The surface this binder covers is a sheet of β-strands, greasy with leucine, valine and isoleucine but broken up by threonines, a lysine and an arginine. Neighbouring loops add prolines and a tyrosine. It belongs to a DUF35 domain-containing protein from Thermoprotei, and the sequence shown may be one domain of it. The binder is a 68-residue minibinder that lays two helices and the loop between them on this surface.

Every structure and every effect on binding described here comes from a prediction model's scoring of the interface, not from an experiment.

Target: MVRVQVCRRCGRINLPFKYRCKCGSREFDYIEMNIEGTLVATTKIFITPKGYPSPLLVGLVDAGNLKLLVRLEEEAPVGNVIEVVQADGGVLVGRPKKLVTDGS
Starting binder: QITITLENGVTITVLTDNPDRAALAALSPIWLENGGKQISQDTIDEIIERVRRAMKEGKDLTIRIKRQ

Computed backbone of the complex, before any changes:
């Protein structure tokens, strides 16, 4: 689940939160929603800031009109479906999904 | 291929024809400086566009980093 901002006028989903929506509205609802997207790029960061593991797995996830930077829990090939969740401190974490095994 | 030079002199060379991979390489240090919190959509879109343009024109890209 990720807490997102939804514009009351146009319905745009914003992350991070905006003071004013692209449509000009300042009226928002805040909801928790499941976000899934496609992994379009991934990288490993070996030289990391204090408090981060090495290597750190990072992904760029395309979730429609949102592009999200996430910490990947495990390596995944580009094109994989990534479930995005929000961890402590507001950091987004990507969980690769196996499309067939999780397809309920 | 693209070579990305950060304002503090750090050079990132990415051997890819994928603009998203190159953009991620440029975004990663910014994301880390932000404590891993989400970067604004405008910034992500800007970096992707600048990378795509630089790759199309065969030029190097310089990106300002606020902190190291």
């Amino acid at each position: 689940m990720v807490r997102v901002q939804v514009c009351r006028r146009c319905g745009r989903i914003n992350l991070p939160f905006k003071y004013r929506c692209k449509c000009g509205s300042r009226e928002f609802d805040y909801i928790e929603m499941n976000i899934e997207g496609t992994l379009v790029a991934t990288t490993k960061i070996f030289i990391t800031p204090k408090g981060y593991p090495s290597p750190l797995l990072v992904g760029l996830v395309d979730a429609g009109n949102l592009k999200l930077l996430v910490r990947l829990e495990e390596e995944a090939p580009v094109g994989n479906v990534i479930e995005v969740v929000q961890a402590d401190g507001g950091v987004l974490v990507g969980r690769p999904k196996k499309l067939v095994t999780d397809g309920s | 291929q693209i070579t990305i030079t950060l304002e503090n002199g750090v050079t990132i060379t990415v051997l890819t024809d994928n603009p998203d991979r190159a953009a991620l390489a440029a975004l990663s240090p910014i994301w880390l400086e932000n404590g891993g919190k989400q970067i604004s959509q405008d910034t992500i879109d800007e970096i992707i566009e600048r990378v795509r343009r630089a790759m199309k024109e065969g030029k190097d890209l310089t990106i300002r980093i606020k902190r190291q």

In the starting model, helix 1 of the binder sets Leu24 among target residues Ala41, Thr42, Thr43, Val58, Gly59 and Leu60, and Trp31 on Leu56, Val58, Leu69 and Arg71. Gln38, in the loop, and helix 2 sit around the target's Lys67 to Leu69. Each mutant below is built from the running best, and its edits are carried forward only if it is predicted to do better.

Q: How is the thermodynamic favourability of binding affected by L24M/W31F/Q41M?

A: It is predicted to go down, so the start remains the running best. In helix 1, Met24 keeps most of Leu24's contacts but leaves Thr42 and Gly59, while Phe31 no longer reaches Arg71. In helix 2, the side chain of Gln41 hydrogen-bonds to the backbone of Leu15 and Lys67. Met41 packs on Leu15, Leu66 and Leu68 instead, and its nonpolar side chain probably cannot replace those bonds. The three edits come together, so none can be blamed alone.

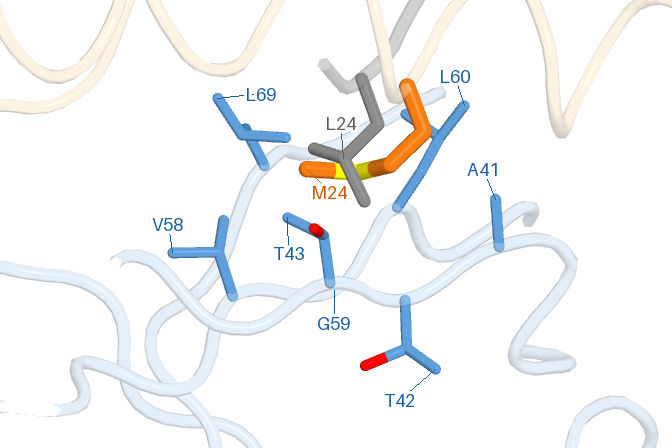
Close-up of L24M, with the old side chain in gray, the new one in orange and target residues including Ala41, Val58 and Leu60 in blue. These views use one predicted model apiece and draw its polar contacts as dashes; a bond that most other predictions lack is treated as absent in the text.

Q: Would you expect L24Y/S40P/I44M to loosen this binder's hold on the target?

A: Yes, the model expects it to loosen, and the running best stands. Tyr24 touches Val40, Ala41 and Leu60 but gives up Thr42, Thr43, Val58 and Gly59. Its bulkier, polar-tipped ring likely suits this mostly greasy spot less well than leucine. The other two edits look harmless by contact: Pro40, in the loop, gains packing on the target's Pro16, and Met44, in helix 2, stays on Lys67 and Leu69 as Ile44 did.

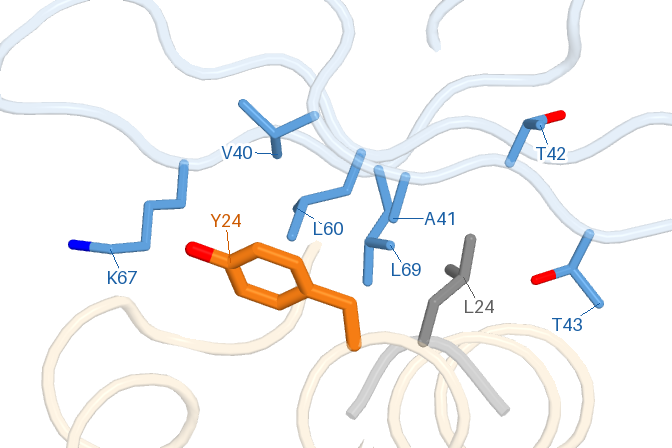
Close-up of L24Y, with target residues including Val40, Ala41 and Leu60.

Q: Is binding lost with N18S/A25Q/S28A?

A: No, a gain is predicted, and all three edits carry forward into a new running best. In helix 1, Ser28 packs on Ile45; Ala28 packs on both Ile45 and Val58. Dropping a hydroxyl group beside greasy residues plausibly helps. Gln25 now grazes Thr43, where Ala25 touched nothing steadily, and Ser18, in the loop before the helix, loses a faint contact with Val40. The gain belongs to the set, since no mutant separates the three.

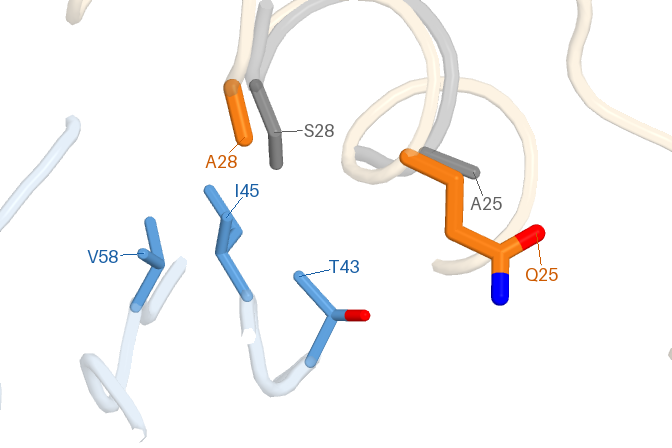
Close-up of S28A and A25Q, with target residues Thr43, Ile45 and Val58.

Q: Explain what R21Q/Q25M/I47V does to the binding of the binder.

A: It is predicted to impair binding, so nothing is carried forward. In helix 1, Gln21 keeps the side-chain hydrogen bond that Arg21 makes to the backbone of Thr42, and adds packing on Ala41. Met25 packs on Thr43 more firmly than Gln25 did. Position 47, in helix 2, has no steady contact before or after. The contacts at the edited positions do not explain the decline, though Trp31 does lose Val91 elsewhere.

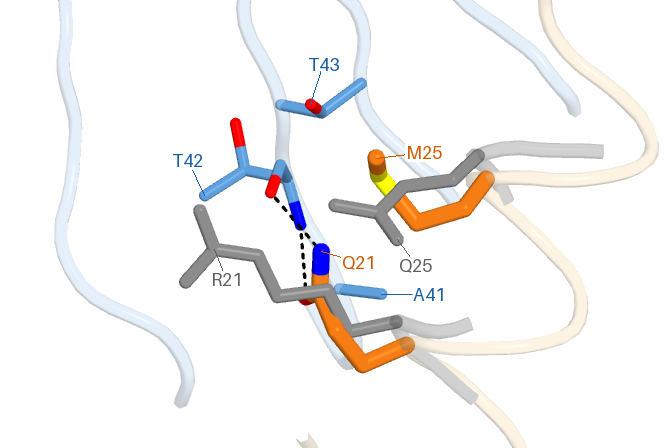
Close-up of R21Q and Q25M, with target residues Ala41, Thr42 and Thr43.

Q: Would the L15N/I39L variant be a stronger or a weaker candidate for binding the target?

A: Neither; the prediction makes it about equivalent, and the running best is kept. Position 15, in a loop, has no steady contact with the target as either leucine or asparagine. Position 39, in the loop between the helices, packs on Leu69 both ways. Isoleucine and leucine are equally greasy and the same size, which probably accounts for the even result.

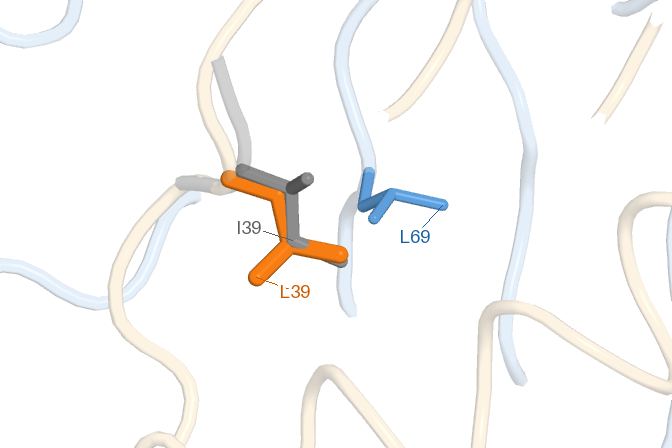
Close-up of I39L, with target residue Leu69.

Q: How is the thermodynamic favourability of binding affected by R21A/Q25M?

A: It is predicted to go down, and neither edit is kept. Ala21 only grazes Ala41, and the hydrogen bond from Arg21 to the backbone of Thr42 disappears, as it must with so short and nonpolar a side chain. That loss may contribute. Met25 again packs on Thr43, and again the mutant does worse, so Q25M is a shared suspect in two declines, though neither isolates it.

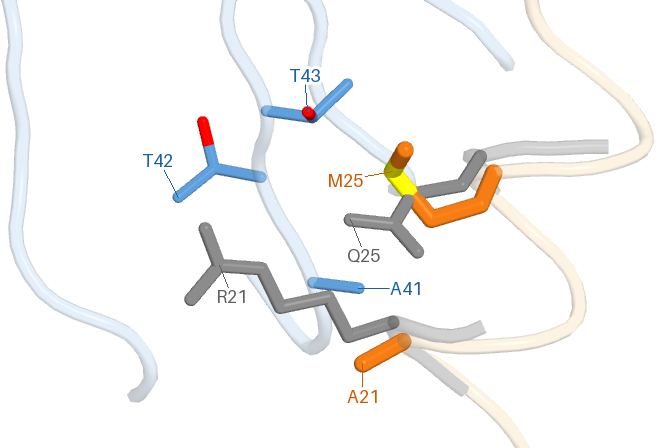
Close-up of R21A and Q25M, with target residues Ala41, Thr42 and Thr43.

Q: Would you expect L24F/L27F/G36A to loosen this binder's hold on the target?

A: Yes, it is predicted to loosen, and the running best is unchanged. Yet Phe24 touches every residue Leu24 did, from Ala41 to Leu69, and Phe27, one turn along helix 1, packs on Leu69 more firmly than Leu27. Ala36, in the loop, still grazes Tyr52 but not Val91. The cost shows up nearby: Trp31 loses Arg71 and Val91, and Ala28 loses Ile45. Perhaps the two larger rings disturb the fit around them.

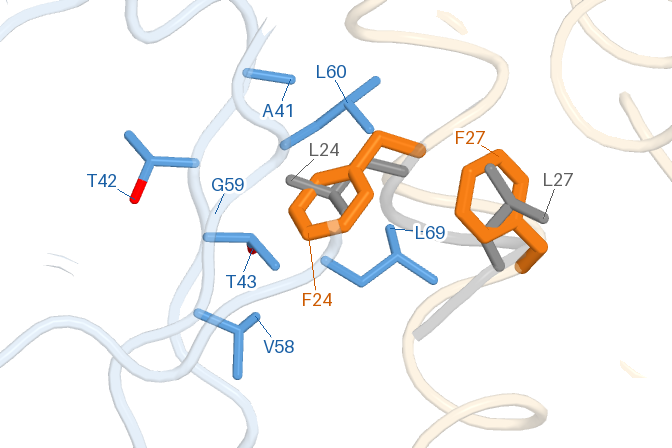
Close-up of L24F and L27F, with target residues including Thr42, Val58, Leu60 and Leu69.

Q: Is binding lost with R21K/A28F/I44W?

A: Yes, a decline is predicted, and the edits are dropped. Lys21 keeps the hydrogen bond to the backbone of Thr42. Trp44, in helix 2, holds Lys67 and Leu69 and adds Leu60. Phe28, despite its size, touches only Ile45, where Ala28 also reached Val58. Leu24 meanwhile comes away from Val58 and Gly59, possibly crowded by the added bulk.

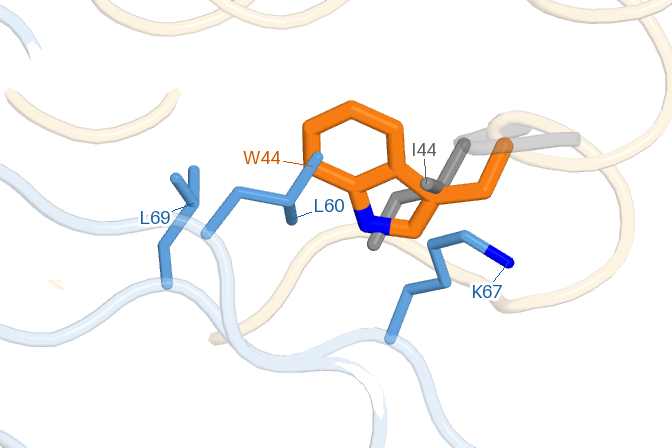
Close-up of I44W, with target residues Leu60, Lys67 and Leu69.

Q: Explain what G36K/Q38N/S40V does to the binding of the binder.

A: It is predicted to impair binding, so the running best stays. All three positions lie in the loop between the helices. Gln38 packs on Leu15, Leu68, Leu69 and Leu92, and its side chain hydrogen-bonds to the backbone of Leu69. Asn38 keeps only Leu92 of these and picks up Pro16; being shorter, it probably cannot reach the rest. Lys36 packs on Val91, and Val40 grazes Pro16 just as Ser40 did.

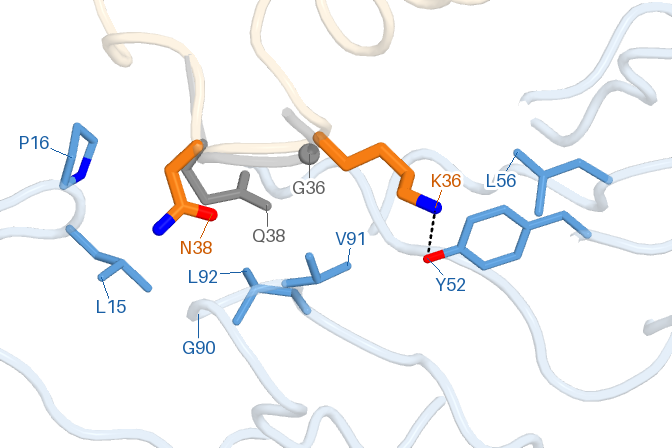
Close-up of Q38N and G36K, with target residues including Leu15, Pro16, Val91 and Leu92.

Q: Would the D20L/I39L variant be a stronger or a weaker candidate for binding the target?

A: Stronger, by prediction, and both edits carry forward into a new running best. Asp20, at the start of helix 1, barely brushes Val40, Ala41 and Leu60. Leu20 packs properly on Val40, a better match for a greasy neighbour than a charged side chain. Leu39 holds Leu69 as before. I39L made no clear difference alongside L15N, so D20L is the likelier source of the gain, though it is never tested alone.

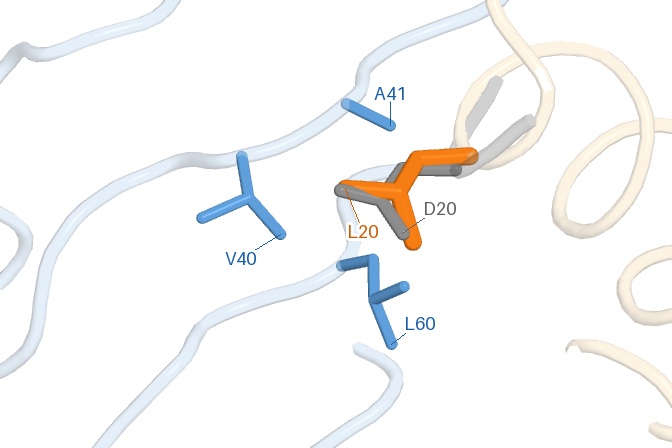
Close-up of D20L, with target residues Val40, Ala41 and Leu60.

Q: How is the thermodynamic favourability of binding affected by L20M/G36S/I44F?

A: It is predicted to go down sharply, and the edits are discarded. Locally little looks wrong: Met20 stays on Val40, Ser36 gains a hydrogen bond to Tyr52 and packing on Val91, and Phe44 adds Leu60 to Lys67 and Leu69. But Leu24 loses Leu60, Leu27 loses Leu69 and Trp31 loses Arg71. The larger Phe44 may be displacing its neighbours.

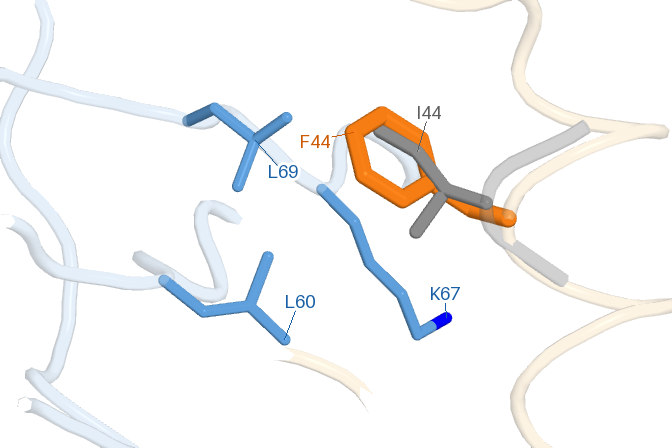
Close-up of I44F, with target residues Leu60, Lys67 and Leu69.

Q: Would you expect L32V/Q41A/D42E to loosen this binder's hold on the target?

A: Yes, and by a large margin in the prediction, so the running best holds. The model cannot place this mutant reliably, so its new contacts cannot be read. What is at stake is clearer: Leu32 packs on Pro49, Tyr52 and Leu56, Gln41 packs on Leu66 and Lys67 and hydrogen-bonds to the backbone of Lys67, and Asp42 sits near Lys18 and Lys22. Alanine has no side-chain group to make that hydrogen bond, which may be part of the trouble.

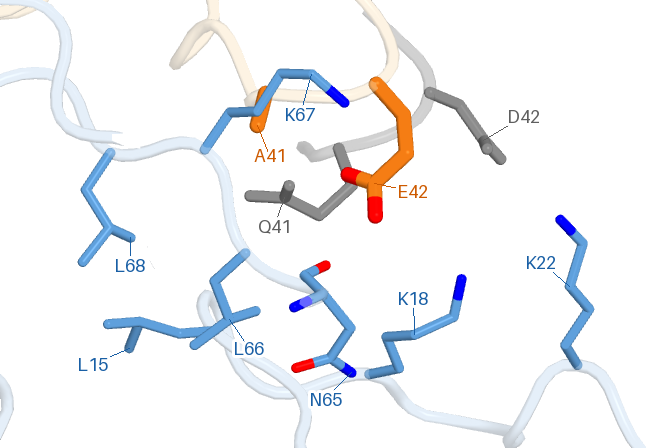
Close-up of Q41A and D42E, with the variant laid onto the earlier design's pose and target residues including Lys18, Lys22, Leu66 and Lys67.

Q: Is binding lost with L27F/Q38R/D42F?

A: Yes, a steep decline is predicted, and nothing is kept. Arg38 finds new partners, hydrogen-bonding to Gln86 and to the backbone of Gly90 and packing on Leu15 and Leu92. It gives up Pro16, Leu68, Leu69 and the hydrogen bond to the backbone of Leu69, an exchange that a long, charged side chain probably does not repay here. Phe27 adds Leu60 to Leu69, while Phe42 loses Asp42's faint touch on Lys18 and Lys22.

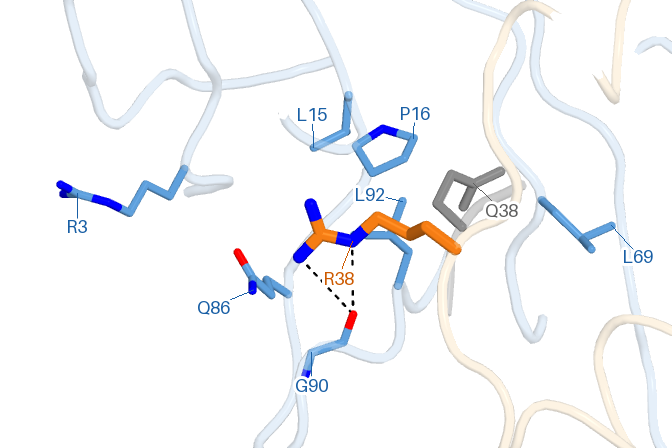
Close-up of Q38R, with target residues including Leu69, Gln86, Gly90 and Leu92.

Q: Explain what I44Y/I48D/Q68F does to the binding of the binder.

A: It is predicted to impair binding greatly, and the running best remains. In helix 2, Tyr44 keeps Lys67 and Leu69, but Asp48 loses Ile48's packing on Lys67; a short, charged side chain is a poor stand-in for a greasy one. Asp45's salt bridge with Lys67 goes too, as does Gln41's packing there. Position 68, at the binder's tail, touches nothing steadily in either form.

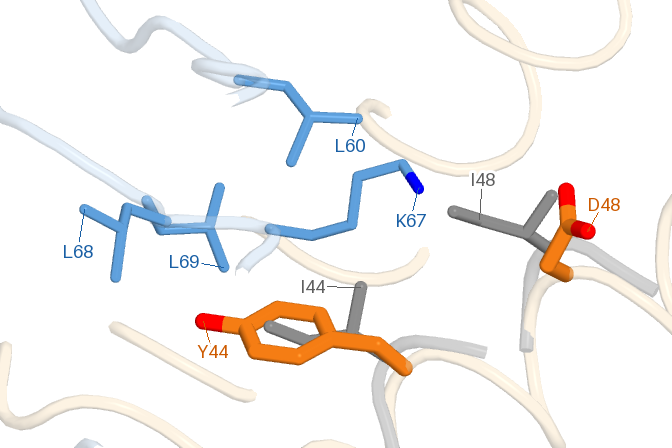
Close-up of I44Y and I48D, with target residues Leu60, Lys67, Leu68 and Leu69.

Q: Would the R21L/L27Y/L32F variant be a stronger or a weaker candidate for binding the target?

A: Weaker, and by a wide margin in the prediction, so the edits go no further. Phe32 keeps Pro49, Tyr52 and Leu56 and adds Ile45 and Val58, Tyr27 stays on Leu69, and Leu21 only grazes Ala41, Thr42 and Thr43. More contact does not mean a better prediction here. The extra bulk in helix 1 may strain the fit, and Leu24 does lose Leu60.

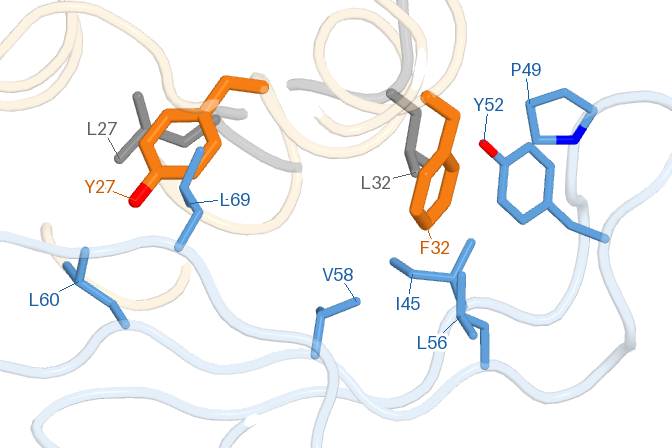
Close-up of L32F and L27Y, with target residues including Ile45, Tyr52, Val58 and Leu69.

Q: How is the thermodynamic favourability of binding affected by G36S/D45L?

A: It is predicted to be roughly unaffected, and the running best is kept. Leu45, in helix 2, swaps Asp45's salt bridge with Lys67 for packing on the same residue, and that packing may offset the lost charge pairing. In the loop, Ser36 gains a hydrogen bond to Tyr52 and packs on Val91.

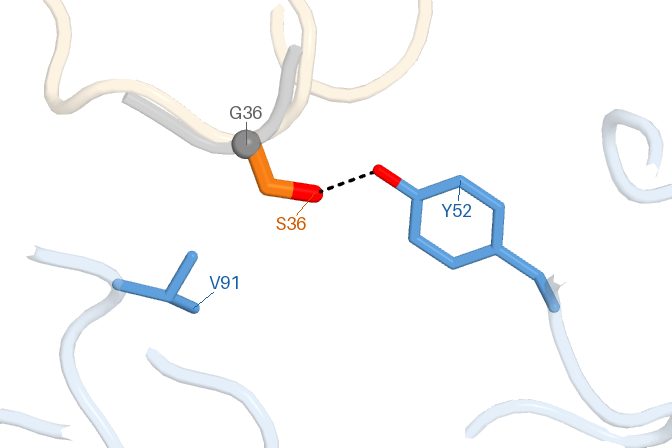
Close-up of G36S, with target residues Tyr52 and Val91.

Q: Would you expect V10E/R21E to loosen this binder's hold on the target?

A: No, the predicted hold is about the same, and the running best stands. Position 10, in a strand, has no steady contact with either residue. In the running best, Arg21 only grazes Ala41 and Thr42, and Glu21 does likewise. With so light a touch, reversing the charge probably matters little.

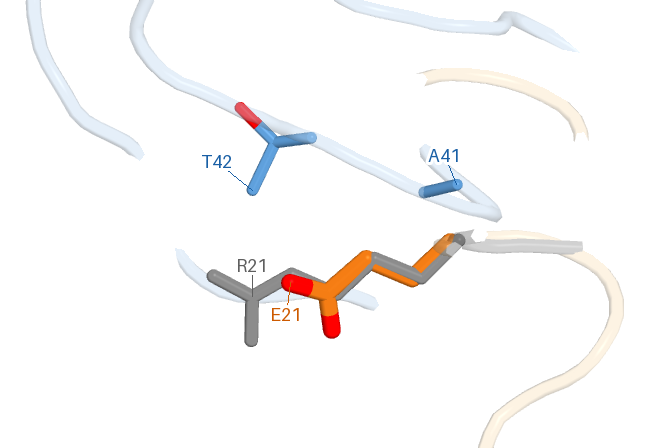
Close-up of R21E, with target residues Ala41 and Thr42.

The best design overall is therefore the D20L/I39L mutant, which also carries N18S, A25Q and S28A. It is predicted to bind far better than the start.

Final binder: QITITLENGVTITVLTDSPLRAALQALAPIWLENGGKQLSQDTIDEIIERVRRAMKEGKDLTIRIKRQ

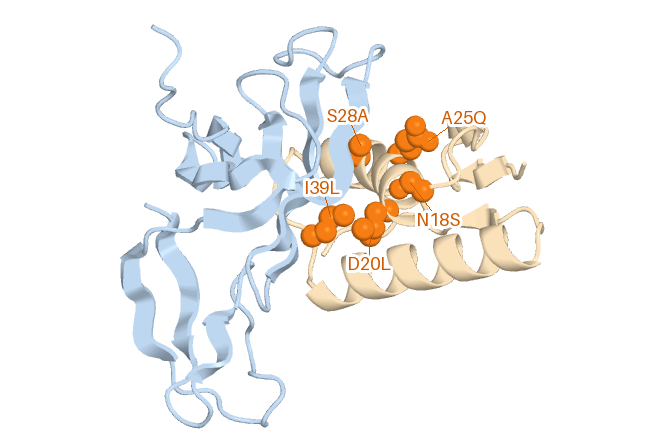
The whole final complex, with the target in pale blue, the binder in pale orange and the side chains that differ from the start as orange spheres.

What does this target want from a binder? The predictions favor a greasy helix 1: leucine at 20 on Val40, at 24 across Ala41 to Leu60, at 27 on Leu69 and at 32 on Pro49, Tyr52 and Leu56, with Trp31 over Val58 and Leu69 to Arg71. Position 28 seems to want something small, such as alanine. In the loop, Gln38 suits the site by both packing and hydrogen-bonding, and position 39 takes isoleucine or leucine. In helix 2, Gln41 plays a similar double role at Lys67, and Ile44 and Ile48 supply greasy packing. Position 45 appears tolerant, since its salt bridge can be exchanged for packing.

The predictions advise against adding bulk at 24, 27, 28, 32 or 44 merely to collect contacts, against shortening or charging Gln38, and against a charge at 48. These warnings come from edits made together, so each is a leaning rather than a proven rule.